An antibody Fv on the TUDOR domain-containing face of a Dikarya protein

A single glutamate sits at the heart of this site, and most of the charged residues around it are basic: one lysine and three arginines, spread across neighboring strands. A binder here must satisfy one acid, answer several positive charges, and still find enough greasy surface to hold on to. The target is the hypervirulence associated protein TUDOR domain-containing protein from Dikarya, and the sequence used may be one domain of it. The binder is an antibody Fv with a heavy and a light chain. Every structure and every effect on binding described below is a plausible estimate from a prediction model, and none was measured.

Target: MSSPKYMEGQKVEYHPIGGEHSSRTSTSTGKIIRVITEPDAAGSARVTVNASPHDPRYEIENDNTGKRSAVKEDNIERAIE

Starting binder: VH: QVQLQQSRAELARPGASVKMSCKASGYTFEVYAIQWVKQRPGQALEWIGYIYPYNDAAKNNQKFKDKATLTADKSSSTAYMQLSSLTSDDSAVYYCARGLYGPEYWGQGTTLTVSS VL: DIVLTQSPAILSVTPGDSVSLSCRASQSVSQSLHWYQQRSHESPRLLITYASELESGIPSRFSGNGSGTDFTLNINSVETEDFGMYFCQQIHELPLTFGGGTKLEIK

Co-folded model of the target and the binder:
């Protein structure tokens, strides 16, 4: 049984834009403001994400823009704090 | 349905300690922070701190660093707050809430009365 | 610590009136400001997040605006269930802090 790899309050380096090939470009930094483990609305646009305990989403507030978006765990490169 | 059930009202003497609980149900306990908030009668809320049950990471408001100790028990899905060296200024309602930056689920509050 | 100053302290209105409640931060909090309602003897109820995002289940007569240091909660056509206390909270930095509150009471 795996647990979410990241938690609220962690600073992370991540890819805010989806798509594995497009995520090779630049990364951003931000703060995880919520870990989502069930279907819920997330981000500044309040888009429904289909999260589960085994496929969590991380709502991240971007350090530069202040906008919030939810990303999959694989879009997070590393914790930086 | 997410529910946070807090322990019963407490009556204590100055100088004592109390430990109150916040039992969670309806979600995966360890992956969400539990924060604690103080409210004296007719006054604003004061943020005490939070704990992540996943790894027991806790952080307190500096104002409460030597006053409040936050712990969690994953096996019982219960967060705890211990208040030490009680004074009359500690008389308040204390709330737990799920999540740090968007707490939509709150406990019903535990009233602490400290009197000589 | 970031100080939040709410005004007015007491706002007396008749049901059907529209009102605005002010919250001013001692330094910029960007849009990281929440609004809560608290009725007598109840837990706080989250109304608006991030200055303007209406929470699920909250009536559309509630709205919020502002950024930086000046924020407003608006209630269009106040209803009897709206009387109570209103608090703002900044979540920009730790420690999280709350405003002193505005009491909305019946005139």
């Amino acid at each position: 049984m795996s647990s979410p790899k990241y938690m609220e309050g962690q600073k992370v380096e991540y890819h805010p834009i989806g798509g594995e090939h497009s995520s090779r470009t630049s990364t951003s930094t931000g703060k995880i403001i919520r870990v989502i483990t069930e279907p819920d609305a997330a981000g500044s646009a309040r888009v429904t994400v289909n999260a589960s305990p085994h496929d969590p989403r991380y709502e991240i507030e971007n350090d530069n823009t202040g906008k919030r978006s939810a990303v999959k765990e694989d879009n997070i490169e590393r914790a930086i704090e | 349905q997410v529910q946070l059930q807090q322990s019963r009202a407490e009556l204590a003497r100055p100088g004592a300690s109390v430990k109150m609980s916040c039992k969670a149900s309806g979600y995966t306990f360890e992956v969400y922070a539990i924060q604690w908030v103080k409210q004296r009668p007719g006054q604003a809320l004061e943020w005490i701190g939070y704990i992540y049950p996943y790894n027991d990471a806790a952080k307190n408001n500096q104002k409460f660093k030597d006053k409040a100790t936050l712990t969690a028990d994953k096996s019982s899905s219960t967060a705890y707050m211990q208040l030490s060296s009680l004074t009359s200024d500690d008389s308040a309602v204390y709330y737990c809430a799920r999540g740090l930056y968007g707490p939509e689920y709150w406990g019903q509050g535990t009233t602490l009365t400290v009197s000589s | 610590d970031i100080v939040l100053t709410q005004s007015p302290a007491i706002l007396s209105v008749t049901p059907g009136d529209s009102v605005s409640l002010s919250c001013r931060a001692s330094q910029s909090v960007s849009q990281s400001l929440h609004w809560y309602q608290q009725r007598s003897h109840e837990s706080p109820r989250l109304l608006i997040t991030y200055a303007s995002e209406l929470e699920s289940g909250i009536p559309s007569r509630f709205s919020g605006n502002g950024s930086g240091t000046d924020f407003t909660l608006n209630i269009n056509s106040v209803e009897t269930e709206d009387f109570g206390m209103y608090f703002c909270q900044q979540i920009h930095e730790l420690p999280l802090t709350f405003g002193g509150g505005t009491k909305l009471e019946i005139k």

Residues are numbered sequentially along each chain as shown, not by an antibody scheme. In the starting model, heavy Tyr32 packed against the target's Val35 and hydrogen-bonded to its backbone, while the backbone of heavy Leu100 hydrogen-bonded to the target's Glu8. Heavy Tyr101 lay against Lys31 and Ile33. On the light chain, Tyr50 packed against Ile33 and Arg68, and Glu53 formed a salt bridge with Arg68. Each trial changed the best design so far, called the incumbent.

Trial 1 made the replacement Y101F in the third heavy-chain loop, CDR-H3. It came out level with the incumbent in the prediction, and the incumbent stayed. Tyr101 had packed against the target's Lys31 and Ile33; Phe101 kept both contacts and added Gly9. The two side chains differ only by a hydroxyl, which had made no clear contact of its own in this model, so a small effect is plausible.

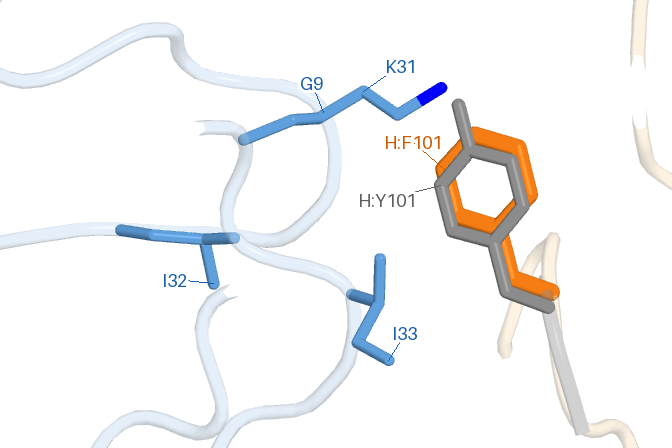
Heavy Y101F beside the target's Gly9, Lys31, Ile32 and Ile33, with the old side chain in gray, the new one in orange and the target's residues in blue. In every panel, a dashed line is a polar contact in that particular model; the description keeps to bonds found in a majority of the models.

Trial 2 combined heavy Y54W, in CDR-H2, with light Q31D, in CDR-L1. The pair came out far ahead in the prediction and became the incumbent. Tyr54 had packed against the target's Ser3; Trp54 packed instead against Met7 and Gln10. Light Gln31 had made no steady contact, whereas Asp31 formed a salt bridge with Arg68. Heavy Val31 also gained packing against Met7 and Val35 and a backbone-to-backbone hydrogen bond with Glu8, though light Tyr50 lost its contact with Ile33. A larger aromatic surface and a new pairing of opposite charges may both have helped, but the trial did not separate them.

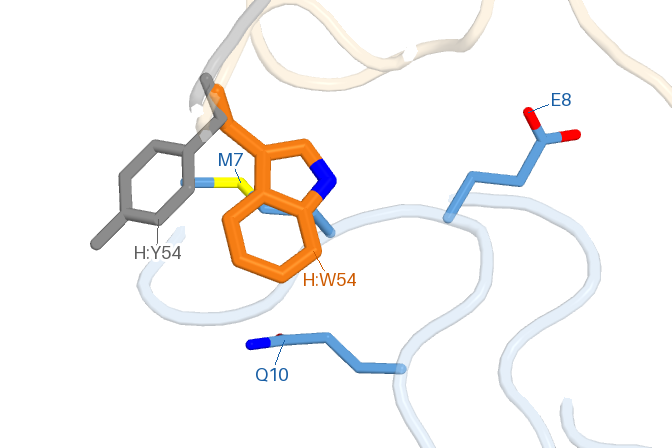
Heavy Y54W near the target's Met7, Glu8 and Gln10, with the old binder laid onto the new pose.

Trial 3 made the single replacement G102S in CDR-H3. By the score it was superior to the incumbent, and it was carried forward. Gly102 had made no steady contact, and Ser102 only grazed the target's Arg34. Next to it, the backbone of heavy Tyr101 gained a hydrogen bond to Glu8. That extra bond may account for part of the gain, since the serine's own contact was slight.

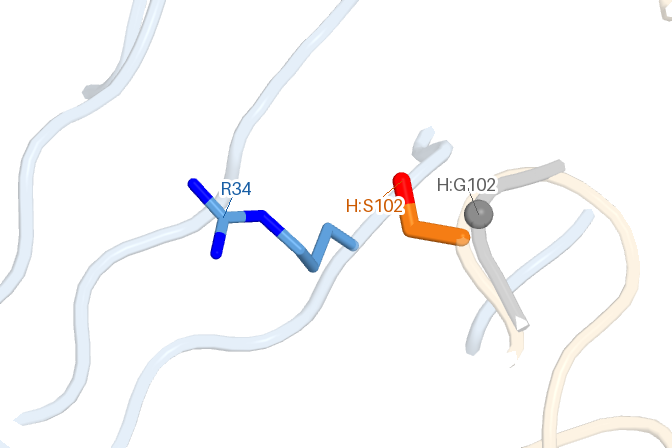
Heavy G102S beside the target's Arg34.

Trial 4 joined heavy L100R/Y101W, both in CDR-H3, with light D31E. This combination fell behind the incumbent in the prediction and was not kept. The binder settled in a different pose. Arg100 hydrogen-bonded to the target's Thr37, and the backbone bond from position 100 to Glu8 was gone. Tyr101 had packed against Glu8, Lys31 and Ile33, with hydrogen bonds to Glu8 from its backbone and to Lys31; Trp101 packed against Glu8 and Arg34 and bonded to the backbone of Val35. Light Glu31 kept the negative charge of Asp31 but made only light contact with Arg46, losing the salt bridge with Arg68. That lost charge pairing is one plausible cost among several, and no single replacement can be blamed.

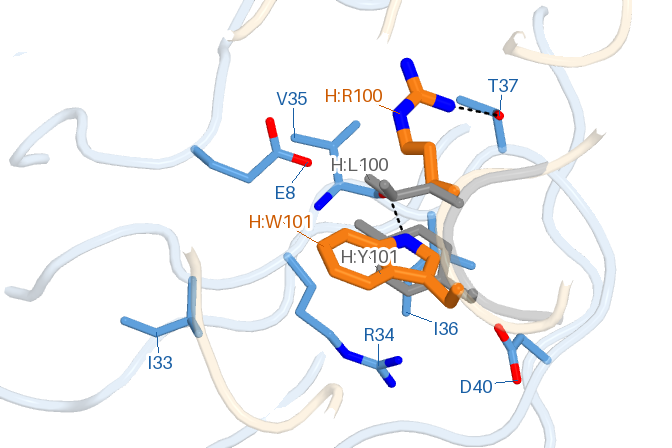
Heavy L100R and Y101W near the target's Glu8, Ile33, Arg34, Val35, Ile36, Thr37 and Asp40, with the old binder laid onto the new pose.

Trial 5 made the replacement L94A in the third light-chain loop, CDR-L3. Its predicted affinity was about the same, so the incumbent stood. Neither Leu94 nor Ala94 made a steady contact with the target, which fits the lack of effect. The only change noted was elsewhere, where heavy Glu30 no longer packed against Met7.

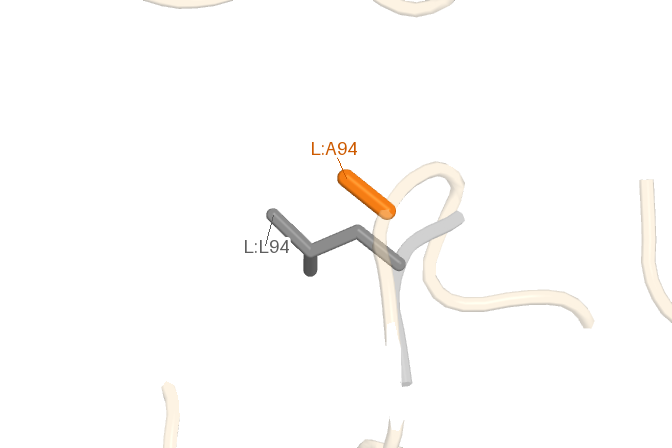
Light L94A, with no target residue close enough to be drawn.

Trial 6 combined heavy T28I, in CDR-H1, with heavy Y52R, in CDR-H2. The double replacement was inferior by the score, and the incumbent remained. Thr28 had lightly touched the target's Ser3 and Pro4; Ile28 had no steady contact. Tyr52 had packed against Glu8 and Gly9. Arg52 formed a salt bridge with Glu8, bonded to the backbone of Val35 and packed against Thr37, all in a different pose. On paper these are attractive contacts, so they do not explain the result; the cost may lie in the changed pose.

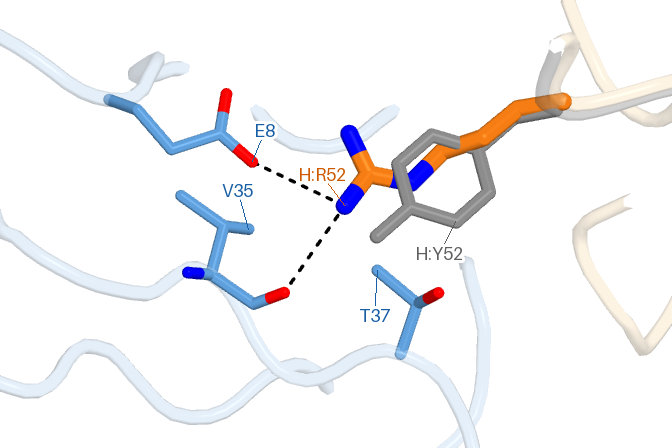
Heavy Y52R near the target's Glu8, Val35 and Thr37, with the old binder laid onto the new pose.

Trial 7 made heavy Y32E/L100D, pairing a CDR-H1 position with one in CDR-H3. It is expected to reduce affinity greatly, and the incumbent was retained. Tyr32 had packed against the target's Glu8, Arg34 and Val35 and hydrogen-bonded to the backbone of Val35, while the backbone of Leu100 bonded to Glu8. The model could not place the variant with confidence, so its new contacts are unknown. Two added acids near Glu8 would tend to repel it, a reasonable but untested explanation.

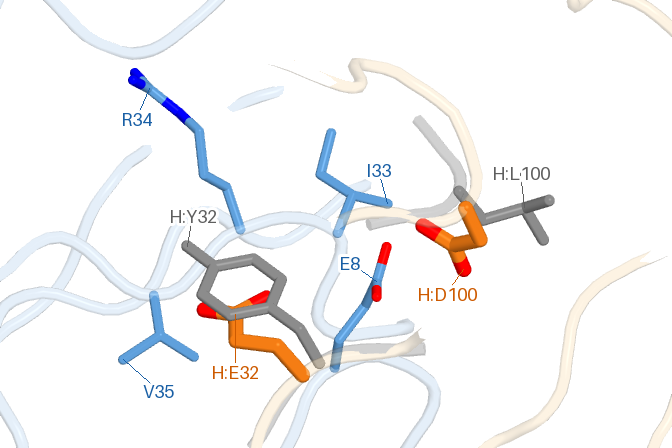
Heavy Y32E and L100D near the target's Glu8, Ile33, Arg34 and Val35, with the variant laid onto the earlier design's pose.

Trial 8 made heavy Y32D/L100K at the same two positions. Again the variant came out far behind in the prediction, leaving the incumbent in place. The contacts at stake were those of Tyr32 and Leu100 just described, and again no reliable placement emerged. Lysine could in principle have attracted Glu8, so the charge at position 100 does not by itself account for both failures. Loss of the tyrosine's aromatic ring is common to the two.

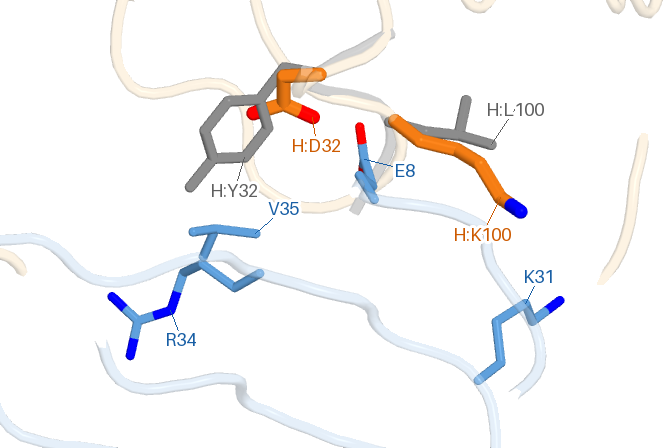
Heavy Y32D and L100K near the target's Glu8, Lys31, Arg34 and Val35, with the variant laid onto the earlier design's pose.

Trial 9 made heavy Y32W/L100D. By the score this pair was far inferior to the incumbent, which was kept. Here the model did offer a pose, but a different one. Trp32 packed against the target's Glu38 and Pro39 rather than Glu8, Arg34 and Val35, and the hydrogen bond to the backbone of Val35 was lost. The backbone of Asp100 bonded to Glu38 instead of Glu8, and its acidic side chain lay close to Glu38 and Asp40. Repulsion between those like charges may have contributed.

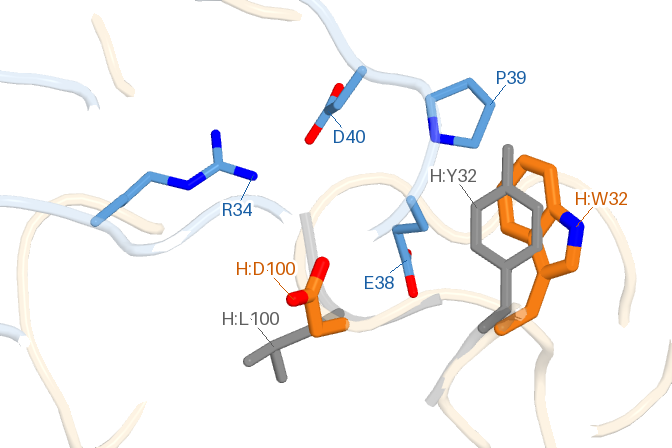
Heavy Y32W and L100D near the target's Arg34, Glu38, Pro39 and Asp40, with the old binder laid onto the new pose.

Trial 10 joined heavy P103S/E104I, in CDR-H3, with light E53D, in CDR-L2. The set is expected to enhance affinity, and it became the incumbent. Pro103 had made no steady contact, while Ser103 packed against the target's Arg34, as Ser102 now did too. Glu104 had formed a salt bridge with Arg34 but also lay near the like charge of Asp40; Ile104 made no steady contact. Light Glu53 had packed against Arg46 and paired with Arg68, whereas Asp53 both packed against and paired with Arg46. Light Tyr50 regained Ile33, though heavy Tyr32 lost its packing against Arg34 and Val35. Relief from the repulsion at Asp40 may have helped, but the three replacements were not tested apart.

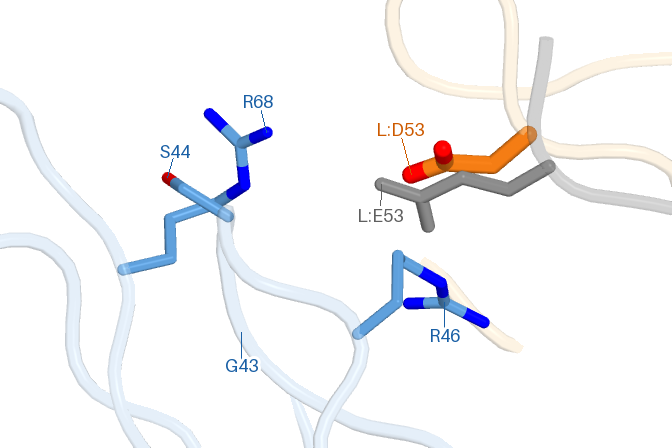
Light E53D near the target's Gly43, Ser44, Arg46 and Arg68.

Trial 11 combined heavy G99H, at the start of the CDR-H3 contacts, with light D53Q. It came out far behind the incumbent in the prediction and was set aside. Gly99 had only brushed the target's Glu8; His99 hydrogen-bonded to it. Light Gln53 lost the salt bridge with Arg46 and made only faint contact with Asp40, Ala41 and Arg46. The pose shifted, and three hydrogen bonds disappeared: heavy Tyr32 to the backbone of Val35, and the backbones of Leu100 and Tyr101 to Glu8. Neutral glutamine cannot replace aspartate's charge, which may be part of the cost, but the share due to His99 is unresolved.

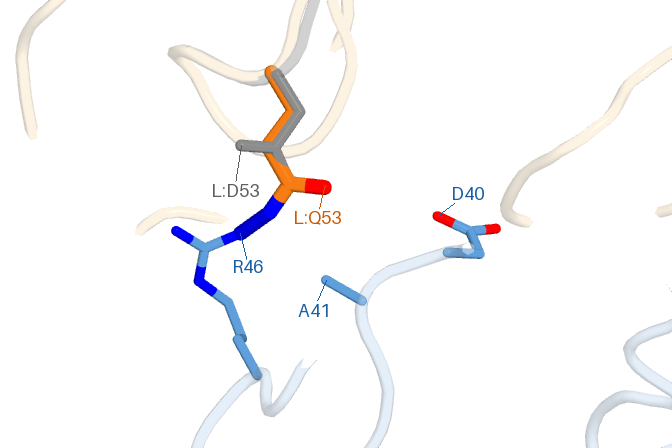
Light D53Q near the target's Asp40, Ala41 and Arg46, with the old binder laid onto the new pose.

Trial 12 paired heavy L100F with light D31G. The predicted affinity dropped by a large margin, and the incumbent held. Phe100 kept the backbone hydrogen bond to the target's Glu8. Gly31 had no side chain with which to hold Arg68, although light Asp53 formed a salt bridge there instead. Heavy Tyr52 lost its packing against Gly9, and the backbone of Tyr101 lost its bond to Glu8. The missing charge at light position 31 may matter, but the contacts do not fully explain so large a drop.

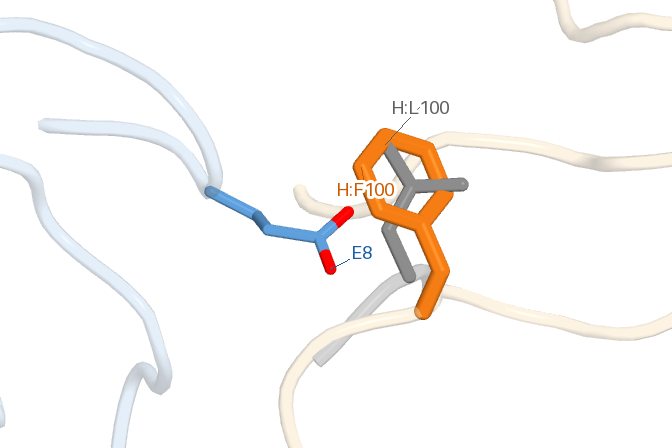
Heavy L100F beside the target's Glu8.

Trial 13 made heavy T28P/V31S/Y52F, spanning CDR-H1 and CDR-H2. This triple was far inferior by the score, so the incumbent stayed. Pro28 still packed against the target's Pro4, as Thr28 had. Ser31 kept the backbone bond to Glu8 but lost Val31's packing against Pro4, Met7 and Val35. Phe52 held on to Gly9 but lost Glu8. Heavy Tyr32 gained Arg34, and light Asp53 gained a salt bridge with Arg68, without rescuing the design. Serine is smaller and more polar than valine, a poorer match for that greasy patch, though the other two replacements may share the cost.

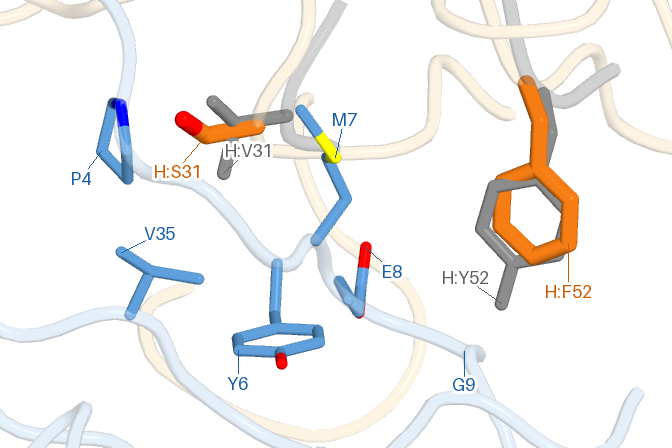
Heavy V31S and Y52F near the target's Pro4, Tyr6, Met7, Glu8, Gly9 and Val35.

Trial 14 combined heavy Y32L/L100Q with light S32I, in CDR-L1. It is expected to reduce affinity greatly, and the incumbent was unchanged. Tyr32 had packed against the target's Glu8 and bonded to the backbone of Val35, Leu100 had supplied its backbone bond to Glu8, and light Ser32 had made no steady contact. The model gave no dependable placement for the variant. Leucine is greasy but has neither an aromatic ring nor a hydroxyl, so it could not reproduce what tyrosine offered.

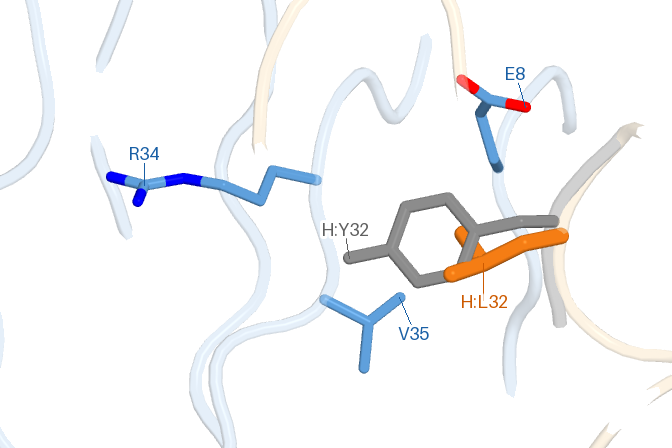
Heavy Y32L near the target's Glu8, Arg34 and Val35, with the variant laid onto the earlier design's pose.

Trial 15 made the single replacement G99S in CDR-H3. It fell far behind the incumbent in the prediction. Ser99 gained a hydrogen bond to the target's Glu8, where Gly99 had only brushed it, yet the pose shifted. Heavy Tyr52 gained Met7, Trp54 gained Ser3 and Tyr101 gained Gly9, while Val31 lost Met7, Val35 and its backbone bond to Glu8. Even a small side chain may be too large at this position.

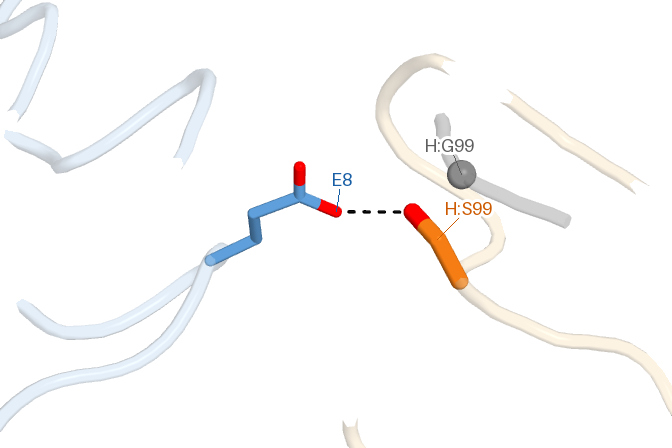
Heavy G99S beside the target's Glu8.

The overall best was therefore the design from trial 10, predicted to be far better than the start. It carried heavy Y54W/G102S/P103S/E104I and light Q31D/E53D.

Final binder: VH: QVQLQQSRAELARPGASVKMSCKASGYTFEVYAIQWVKQRPGQALEWIGYIYPWNDAAKNNQKFKDKATLTADKSSSTAYMQLSSLTSDDSAVYYCARGLYSSIYWGQGTTLTVSS VL: DIVLTQSPAILSVTPGDSVSLSCRASQSVSDSLHWYQQRSHESPRLLITYASDLESGIPSRFSGNGSGTDFTLNINSVETEDFGMYFCQQIHELPLTFGGGTKLEIK

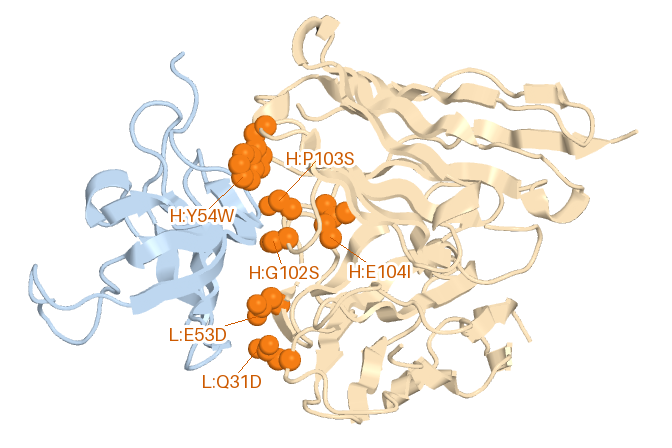
The whole final complex, with the target in pale blue, the binder in pale orange and the side chains that differ from the start shown as orange spheres.

Taken together, the predictions favor a binder that meets Glu8 largely through its backbone, with heavy Val31, Ala33, Leu100 and Tyr101 all bonding to it that way. The clearest lesson is at heavy position 99, where glycine is favored: serine alone was costly, despite gaining a bond to Glu8. Heavy position 32 appears to want tyrosine, which packs against Glu8 and bonds to the backbone of Val35. Acids, tryptophan and leucine all did poorly there, but always alongside a change at Leu100, so the two positions cannot be fully separated. Greasy side chains suit the neighboring patch, with Val31 on Pro4, Met7 and Val35, and Trp54 on Met7 and Gln10. At heavy position 101 an aromatic fits Ile33 and Lys31; phenylalanine matched tyrosine in the starting design, while tryptophan was tried only in a losing combination.

The arginines call for short acids on the light chain, Asp31 for Arg68 and Asp53 for Arg46, and small serines at heavy 102 and 103 sit well against Arg34. Only G102S was tested alone; support for the others comes from combinations. What the predictions advise against is filling Gly99, dropping the light-chain acids, or judging a replacement by one new bond when the whole pose has moved.